The target was LmNaTx45.2, a neurotoxin from the scorpion Lychas mucronatus with an LCN-type cysteine-stabilized alpha/beta domain. Its sequence was: KNGFALDHYGKPWECNLFNVFGPYCNNQCTENKARKGYCCTFTCYCFDLPDDAKILEIGDSRKNYCD

The site consisted mostly of loops rich in aromatic side chains, and against it lay an 87-residue helical minibinder with this starting sequence: SLSLEEAEDAITALAKRIIANPNLDVREEEARIASRASLEEIEELLRTAIADYERAKREGMKPEHVRNLRELVRLTERILAIKRAAQ

Predicted structure:
């Protein structure tokens, strides 16, 4: 599944728009079993997380344009 | 004076506010960033913002994300214009 993955404190990784394709979000996502990730607006968005991964709930409007 | 990373964070924070509230008057904040960041830093950030925007278009990213990157380019251009006028 795709989404804004949560760390073990229940928080997503924040990022900035000057580092959209930089390594930070991709590294956070792959370290948490996703295929890849990038900075979508202000938050790391991960692709192909395990089905049991914790993600921000679907009500976050940014999810609709990050994938 | 701001470091490159501090300028990135300041401009991103301002972009976030504008995206959330397009009617927000941010001229004072733009001027504050322009006074604190060097010309060279603002020029570098503009080059980076343009590169990200162009790459997002090439890779077919969703229209809303492409629009947010365009707004970052526009914001950074306004800050650069203020900086150049003050030189």
């Amino acid at each position: 599944k795709n989404g804004f993955a949560l760390d073990h404190y229940g928080k997503p990784w924040e990022c900035n728009l000057f580092n959209v394709f930089g390594p930070y979000c991709n590294n956070q996502c792959t370290e948490n079993k996703a295929r890849k990730g990038y900075c979508c607006t202000f938050t790391c968005y991960c692709f192909d997380l395990p089905d049991d991964a914790k993600i921000l709930e679907i009500g976050d409007s940014r999810k609709n344009y990050c994938d | 004076s701001l470091s490159l990373e501090e300028a990135e964070d300041a401009i991103t924070a301002l972009a976030k506010r504008i995206i959330a509230n397009p009617n927000l008057d941010v001229r004072e904040e733009e001027a504050r960033i322009a006074s604190r960041a060097s010309l060279e830093e603002i020029e570098e950030l503009l080059r980076t913002a343009i590169a990200d925007y162009e790459r997002a278009k090439r890779e077919g990213m969703k229209p809303e994300h492409v629009r947010n990157l365009r707004e970052l380019v526009r914001l950074t251009e306004r800050i650069l214009a203020i900086k150049r006028a003050a030189q």

All structures and binding outcomes described here were computed, with no laboratory measurement behind them.

At the outset, target Phe18 sat among binder residues Glu8 and Ile11 of helix 1, Leu45, Thr48 and Ala49 of helix 3, and Leu72 of helix 4. Target Phe42 rested against binder Thr12 and Lys16, target Phe21 against binder Arg55 and Met61, and target Tyr65 against binder Lys62 and Glu64.

The first mutant, T48A, seemed to leave predicted affinity where it was. The threonine had lain against target Phe18, which alanine hardly reached. Elsewhere, binder Asp52 gained hydrogen bonds to the backbone of target Asn19 and Val20, possibly offsetting the loss. The starting design was retained.

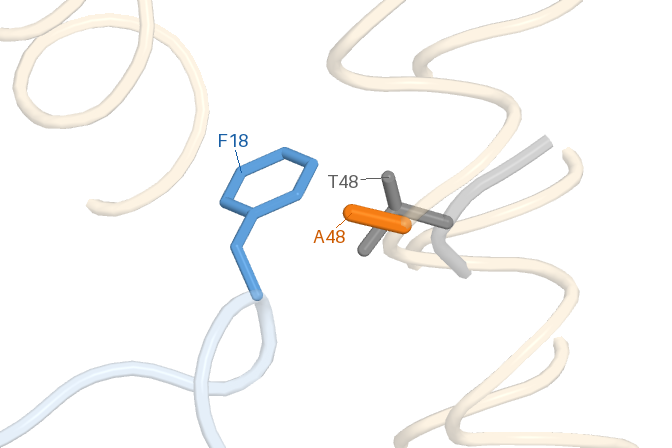
T48A beside target Phe18, with the old side chain in gray, the new one in orange and the target in blue. Dashes in these pictures mark polar contacts in a single prediction; some don't hold up in repeat predictions, and the text doesn't count them.

The combination of E8Y, K16F, A49F and L69F was, in a word, worse for predicted binding, and was dropped. Binder Glu8 and Ala49 had flanked target Phe18, while binder Lys16 had met target Phe42 and binder Leu69 had grazed target Leu17 and Val20. Four new rings may have crowded the interface, but the mutant could not be placed reliably, and no single replacement could be blamed.

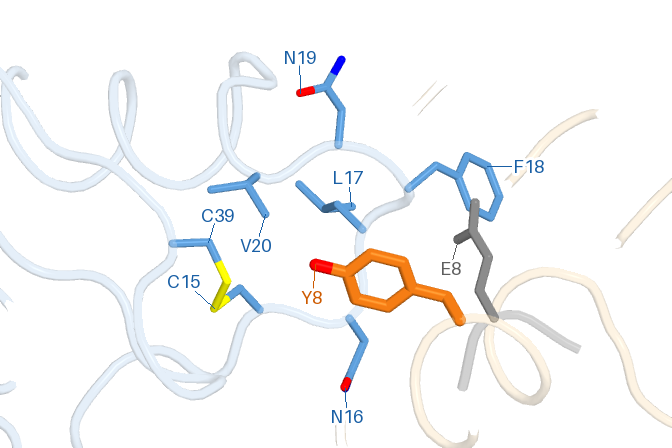
E8Y with the target loop around Asn16, Phe18 and Asn19.

R55Y with H65I was expected to leave binding as it stood. The arginine of helix 3 had contacted target Phe21, and the histidine of helix 4 target Tyr38 and Cys40. The new arrangement was too uncertain to show what took the place of those contacts, and neither replacement was kept.

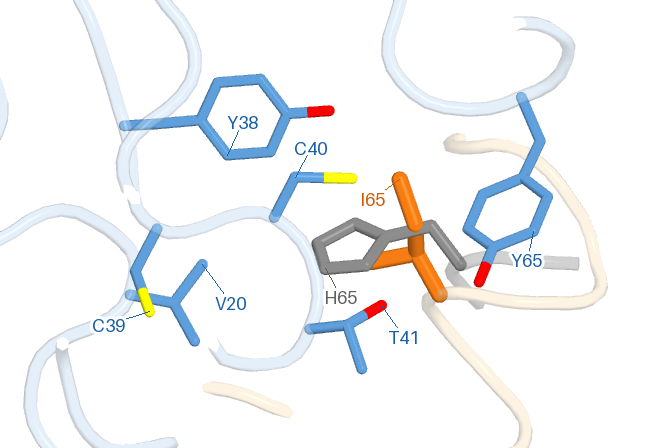
H65I near target Tyr38, Cys40, Thr41 and Tyr65.

Following L69M in helix 4, computed affinity was maintained. Leucine had only brushed target Leu17 and Val20, whereas the longer, flexible methionine settled against that valine. The added nonpolar contact brought no evident advantage, so leucine stayed.

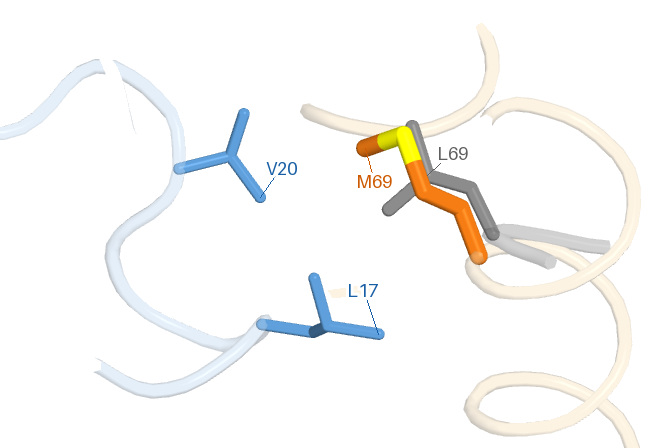
L69M beside target Leu17 and Val20.

Modelled binding after E8M was on par with that of the best design so far. Methionine could in principle supply the aliphatic surface that glutamate had offered target Phe18, but no dependable structure emerged to confirm this. Glutamate was kept.

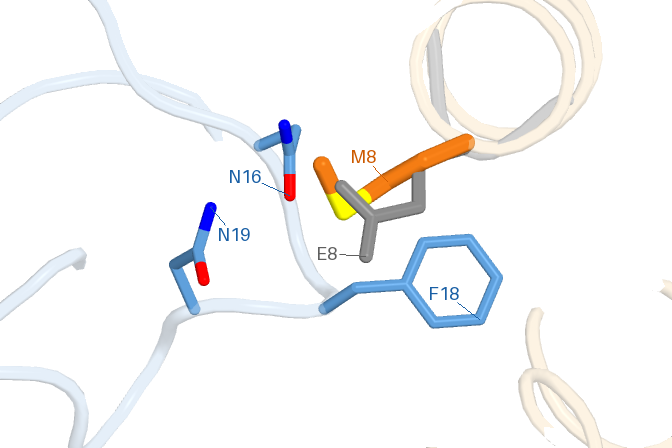
E8M with target Asn16, Phe18 and Asn19.

Together, E8N, T12K, K16W and D52Y appeared to lower predicted affinity, and they were discarded. The three original helix 1 residues had covered target Asn16, Phe18 and Phe42, and binder Asp52 had skirted the target loop from Leu17 to Phe21. With the mutant's position unresolved, the contacts offered no explanation.

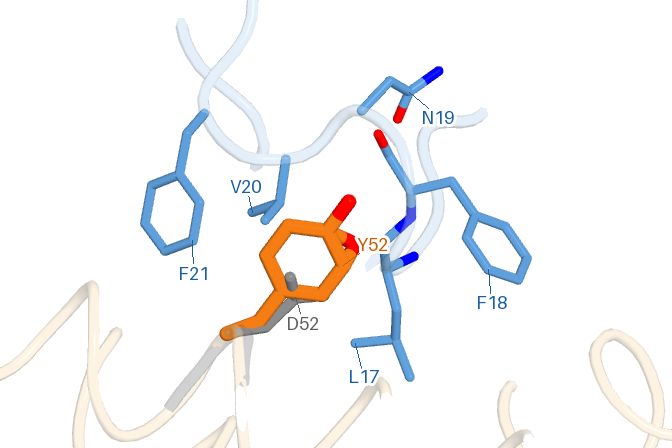
D52Y by target Leu17 through Phe21, with the old binder superimposed on the new pose.

The one-word forecast for binding with K16F and K62L was weaker. Both lysines had made contacts, the first with target Phe42 and the second, from a binder loop, with target Tyr65 and Asp67. Losing their positive charges may have mattered, although the modelled complex was too doubtful to tell. The pair was set aside.

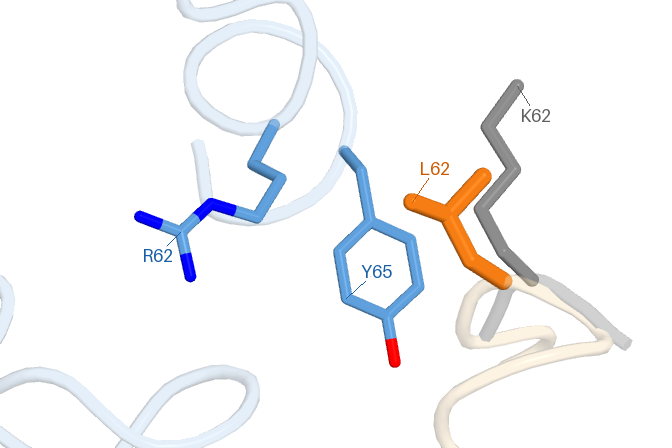
K62L near target Arg62 and Tyr65, with the old binder superimposed on the new pose.

E64D was expected to weaken binding and was not adopted. The glutamate, in helix 4, had leaned on target Tyr65. Aspartate preserved the charge but was shorter by one methylene group, suggesting that reach mattered, though its own contacts could not be established.

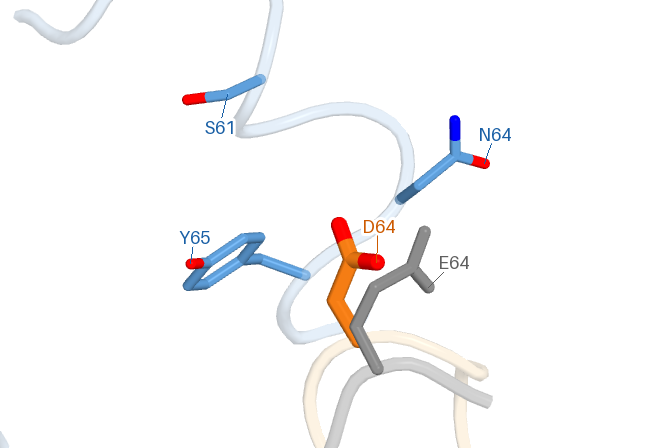
E64D with target Ser61, Asn64 and Tyr65.

Following I50T and D52N, both in helix 3, predicted affinity increased. Where aspartate had scarcely met the target, binder Asn52 formed hydrogen bonds to the backbone of target Leu17 and Phe18 and lay against target Phe21. An amide can donate hydrogen bonds to backbone carbonyls, as a carboxylate cannot, and is less costly to bury. Binder position 50 made no lasting target contact in either form, so D52N was the likelier cause, although it was not tested alone. This mutant became the best design so far.

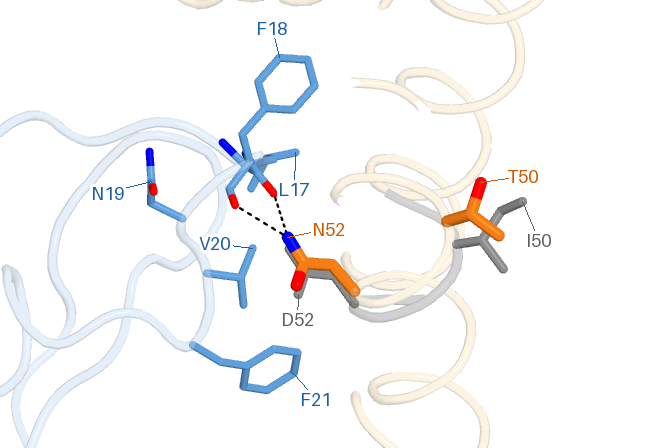
D52N and I50T, with the target loop from Leu17 to Phe21.

Computed binding after R55V and L69Y was worse than that of the best design so far, and neither was retained. Binder Arg55 had supported target Phe21, and binder Leu69 by now rested on target Leu17. Valine may have been too short or tyrosine too bulky, but there was no trustworthy placement from which to judge.

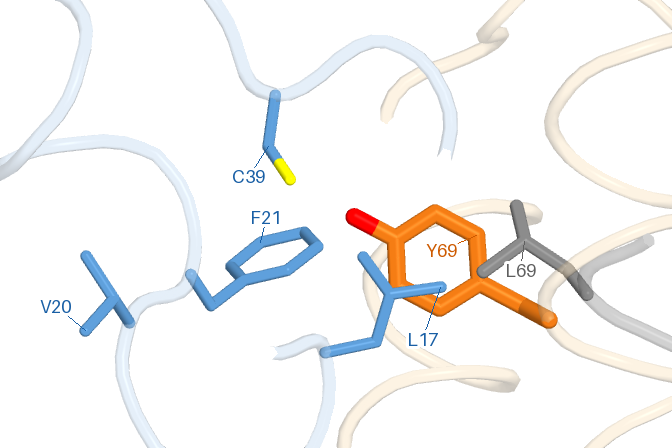
L69Y among target Leu17, Val20, Phe21 and Cys39.

H65E seemed to leave predicted affinity far higher. Histidine had lain against target Tyr38 and Cys40, whereas glutamate made a hydrogen bond to the backbone of target Thr41, a natural role for a strong acceptor. Helix 1 also gained polar contacts: binder Asp9 bonded to target Asn16, binder Thr12 bonded to the backbone of target Leu17, and binder Lys16 formed a salt bridge with target Glu14. Some packing was lost, including that of binder Met61 on target Tyr38, so the benefit may have come from a resettling of the whole interface. The replacement was carried forward.

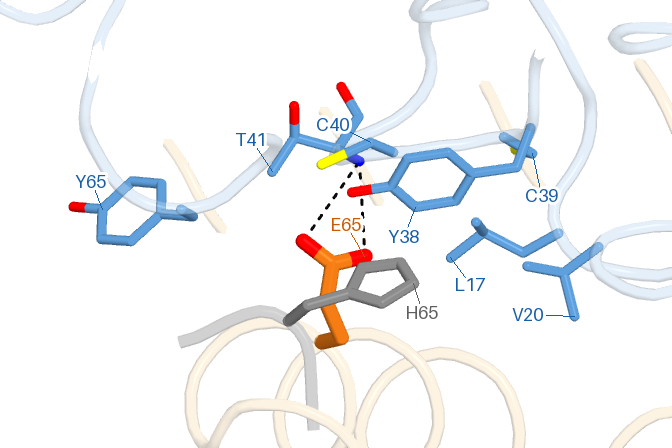
H65E with target Tyr38, Cys40, Thr41 and Tyr65.

The predicted effect of T48K could be summed up as neutral. Lysine preserved the contact with target Phe18 and added a hydrogen bond to target Asn19. However, the bonds from binder Glu8 to target Asn16 and from binder Glu65 to target Thr41 disappeared, perhaps cancelling the gain. The best design so far was unchanged.

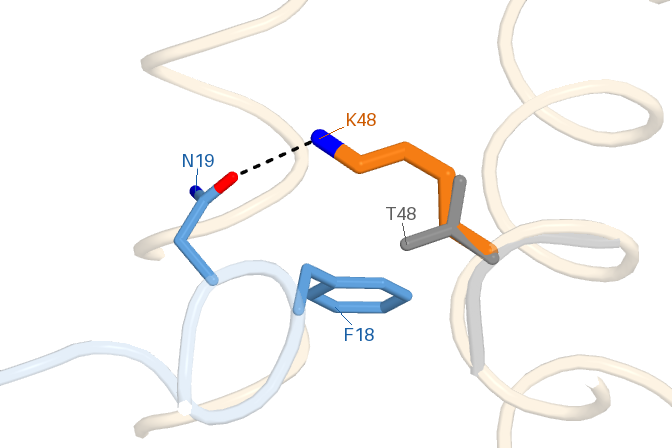
T48K beside target Phe18 and Asn19.

A mutant bearing E8R, T12S, N52M and R78A was expected to weaken binding greatly, and was rejected. Binder Met52 still touched target Val20 and Phe21 but could not reproduce the asparagine's hydrogen bonds to the loop backbone. Binder Arg8 lacked the glutamate's bonds to target Asn16 and Asn19, and the salt bridge to target Glu14 also vanished. Binder Ser12 kept the bond to target Leu17, and binder position 78 stayed outside the interface. The lost polar contacts were a plausible cause, though their shares could not be separated.

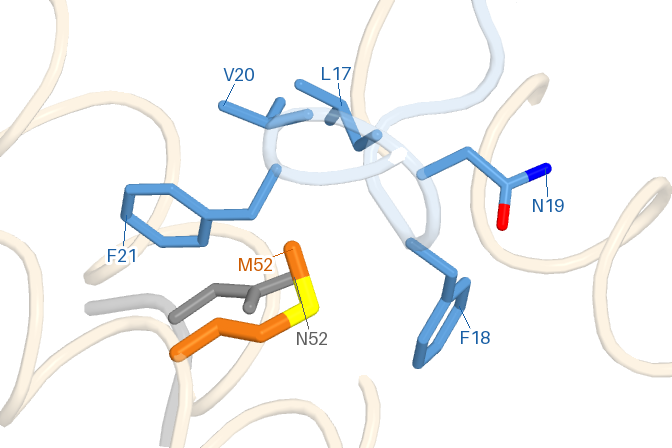
N52M against target Leu17, Phe18, Val20 and Phe21.

Following E5G, A15L, T48K and K62S, computed affinity rose slightly. Binder Leu15, in helix 1, reached target Phe42 as alanine had not, giving the ring a nonpolar partner, and binder Lys48 again bonded to target Asn19. Binder Ser62 stayed against target Tyr65 but lost the lysine's bond to its backbone, while binder position 5 had no stable contact before or after. Helix 1 gave up hydrogen bonds to target Asn16 and Leu17. Since T48K alone had been neutral, the leucine may have tipped the balance, but this was not isolated. All four replacements were carried forward.

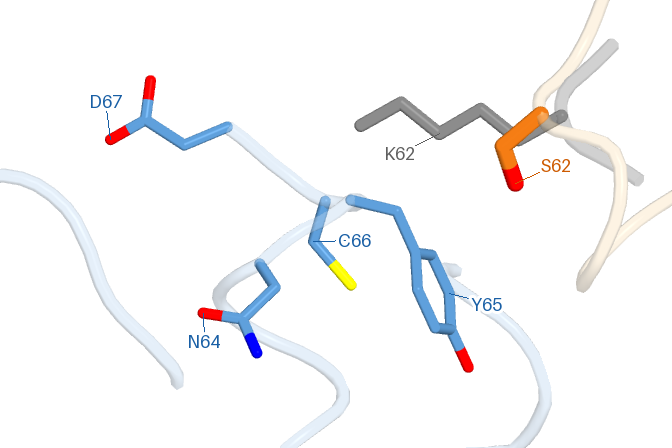
K62S near target Asn64, Tyr65, Cys66 and Asp67.

Predicted binding after D9Y and E65W was far worse than that of the best design so far. Binder Tyr9 lost the aspartate's marginal contact with target Asn16. Binder Glu65 had by then come to rest on target Tyr65, and tryptophan extended that contact across target Val20, Phe21, Tyr38 and Cys40, while binder Met61 parted from target Phe21. The broader contact did not account for so large a decline, although the indole may have disturbed its neighbors. Both replacements were dropped.

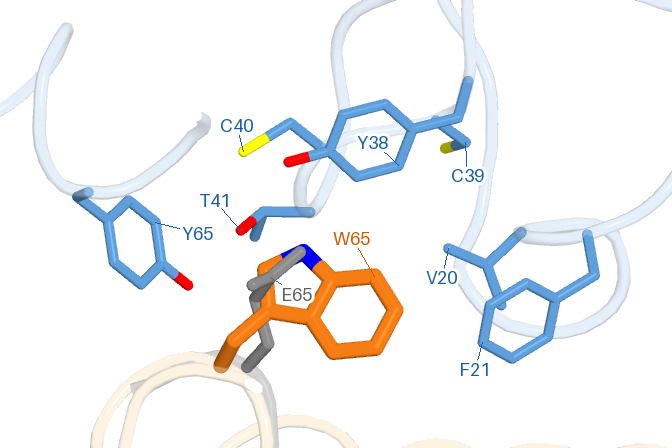
E65W among target Val20, Phe21, Tyr38, Cys40 and Tyr65.

K48M appeared to leave modelled affinity unchanged. Methionine stayed against target Phe18 but forfeited the bond to target Asn19, and binder Glu65 exchanged its contact with target Tyr65 for a hydrogen bond to target Tyr38. The lysine's hydrogen bond thus seemed dispensable, but with nothing gained, lysine remained.

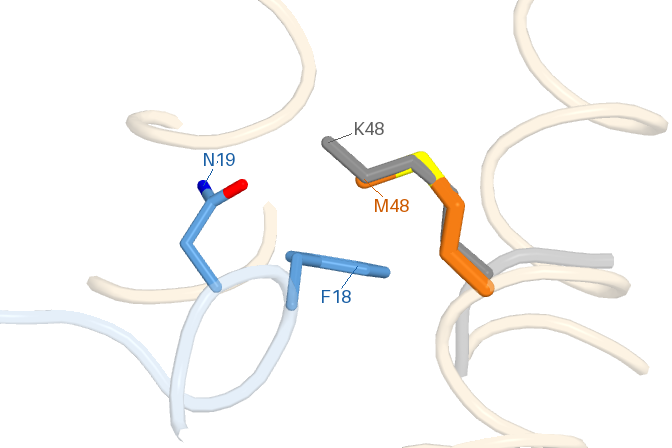
K48M beside target Phe18 and Asn19.

The best design overall carried E5G, A15L, T48K, I50T, D52N, K62S and H65E. It was predicted to bind far better than the starting design, with moderate confidence in the modelled interface. Its sequence was: SLSLGEAEDAITALLKRIIANPNLDVREEEARIASRASLEEIEELLRKATANYERAKREGMSPEEVRNLRELVRLTERILAIKRAAQ

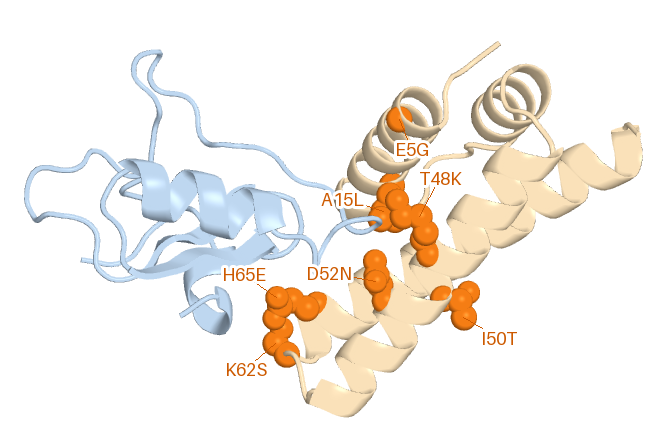
The final complex, with the target in pale blue, the binder in pale orange and side chains that differ from the start as orange spheres.

The predictions favored a binder that cradled the target's exposed rings with mainly aliphatic surfaces. Target Phe18 was enclosed by binder Ile11, Leu45, Ala49 and Leu72, together with Glu8 and Lys48, both of which also bonded to target Asn19. Target Phe42 lay on binder Thr12, Leu15, Lys16 and Ile19, with the lysine also pairing with target Glu14. Binder Arg55 and Met61 supported target Phe21, binder Leu69 and Leu72 covered target Leu17, and binder Ser62, Glu64 and Glu65 met target Tyr65.

Within that framework, the clearest predicted gains came with polar side chains: an asparagine at binder position 52 that bonded to the target's loop backbone, and a glutamate at binder position 65, whose exact partner varied between models. Binder position 64 favored glutamate over aspartate, whereas position 48 tolerated several kinds of side chain. The changes to avoid were those that removed the backbone bonds at binder position 52 or loaded the interface with new aromatic rings. No mutant with an added aromatic residue improved predicted binding and most weakened it, although both cautions rested on replacements made in combination.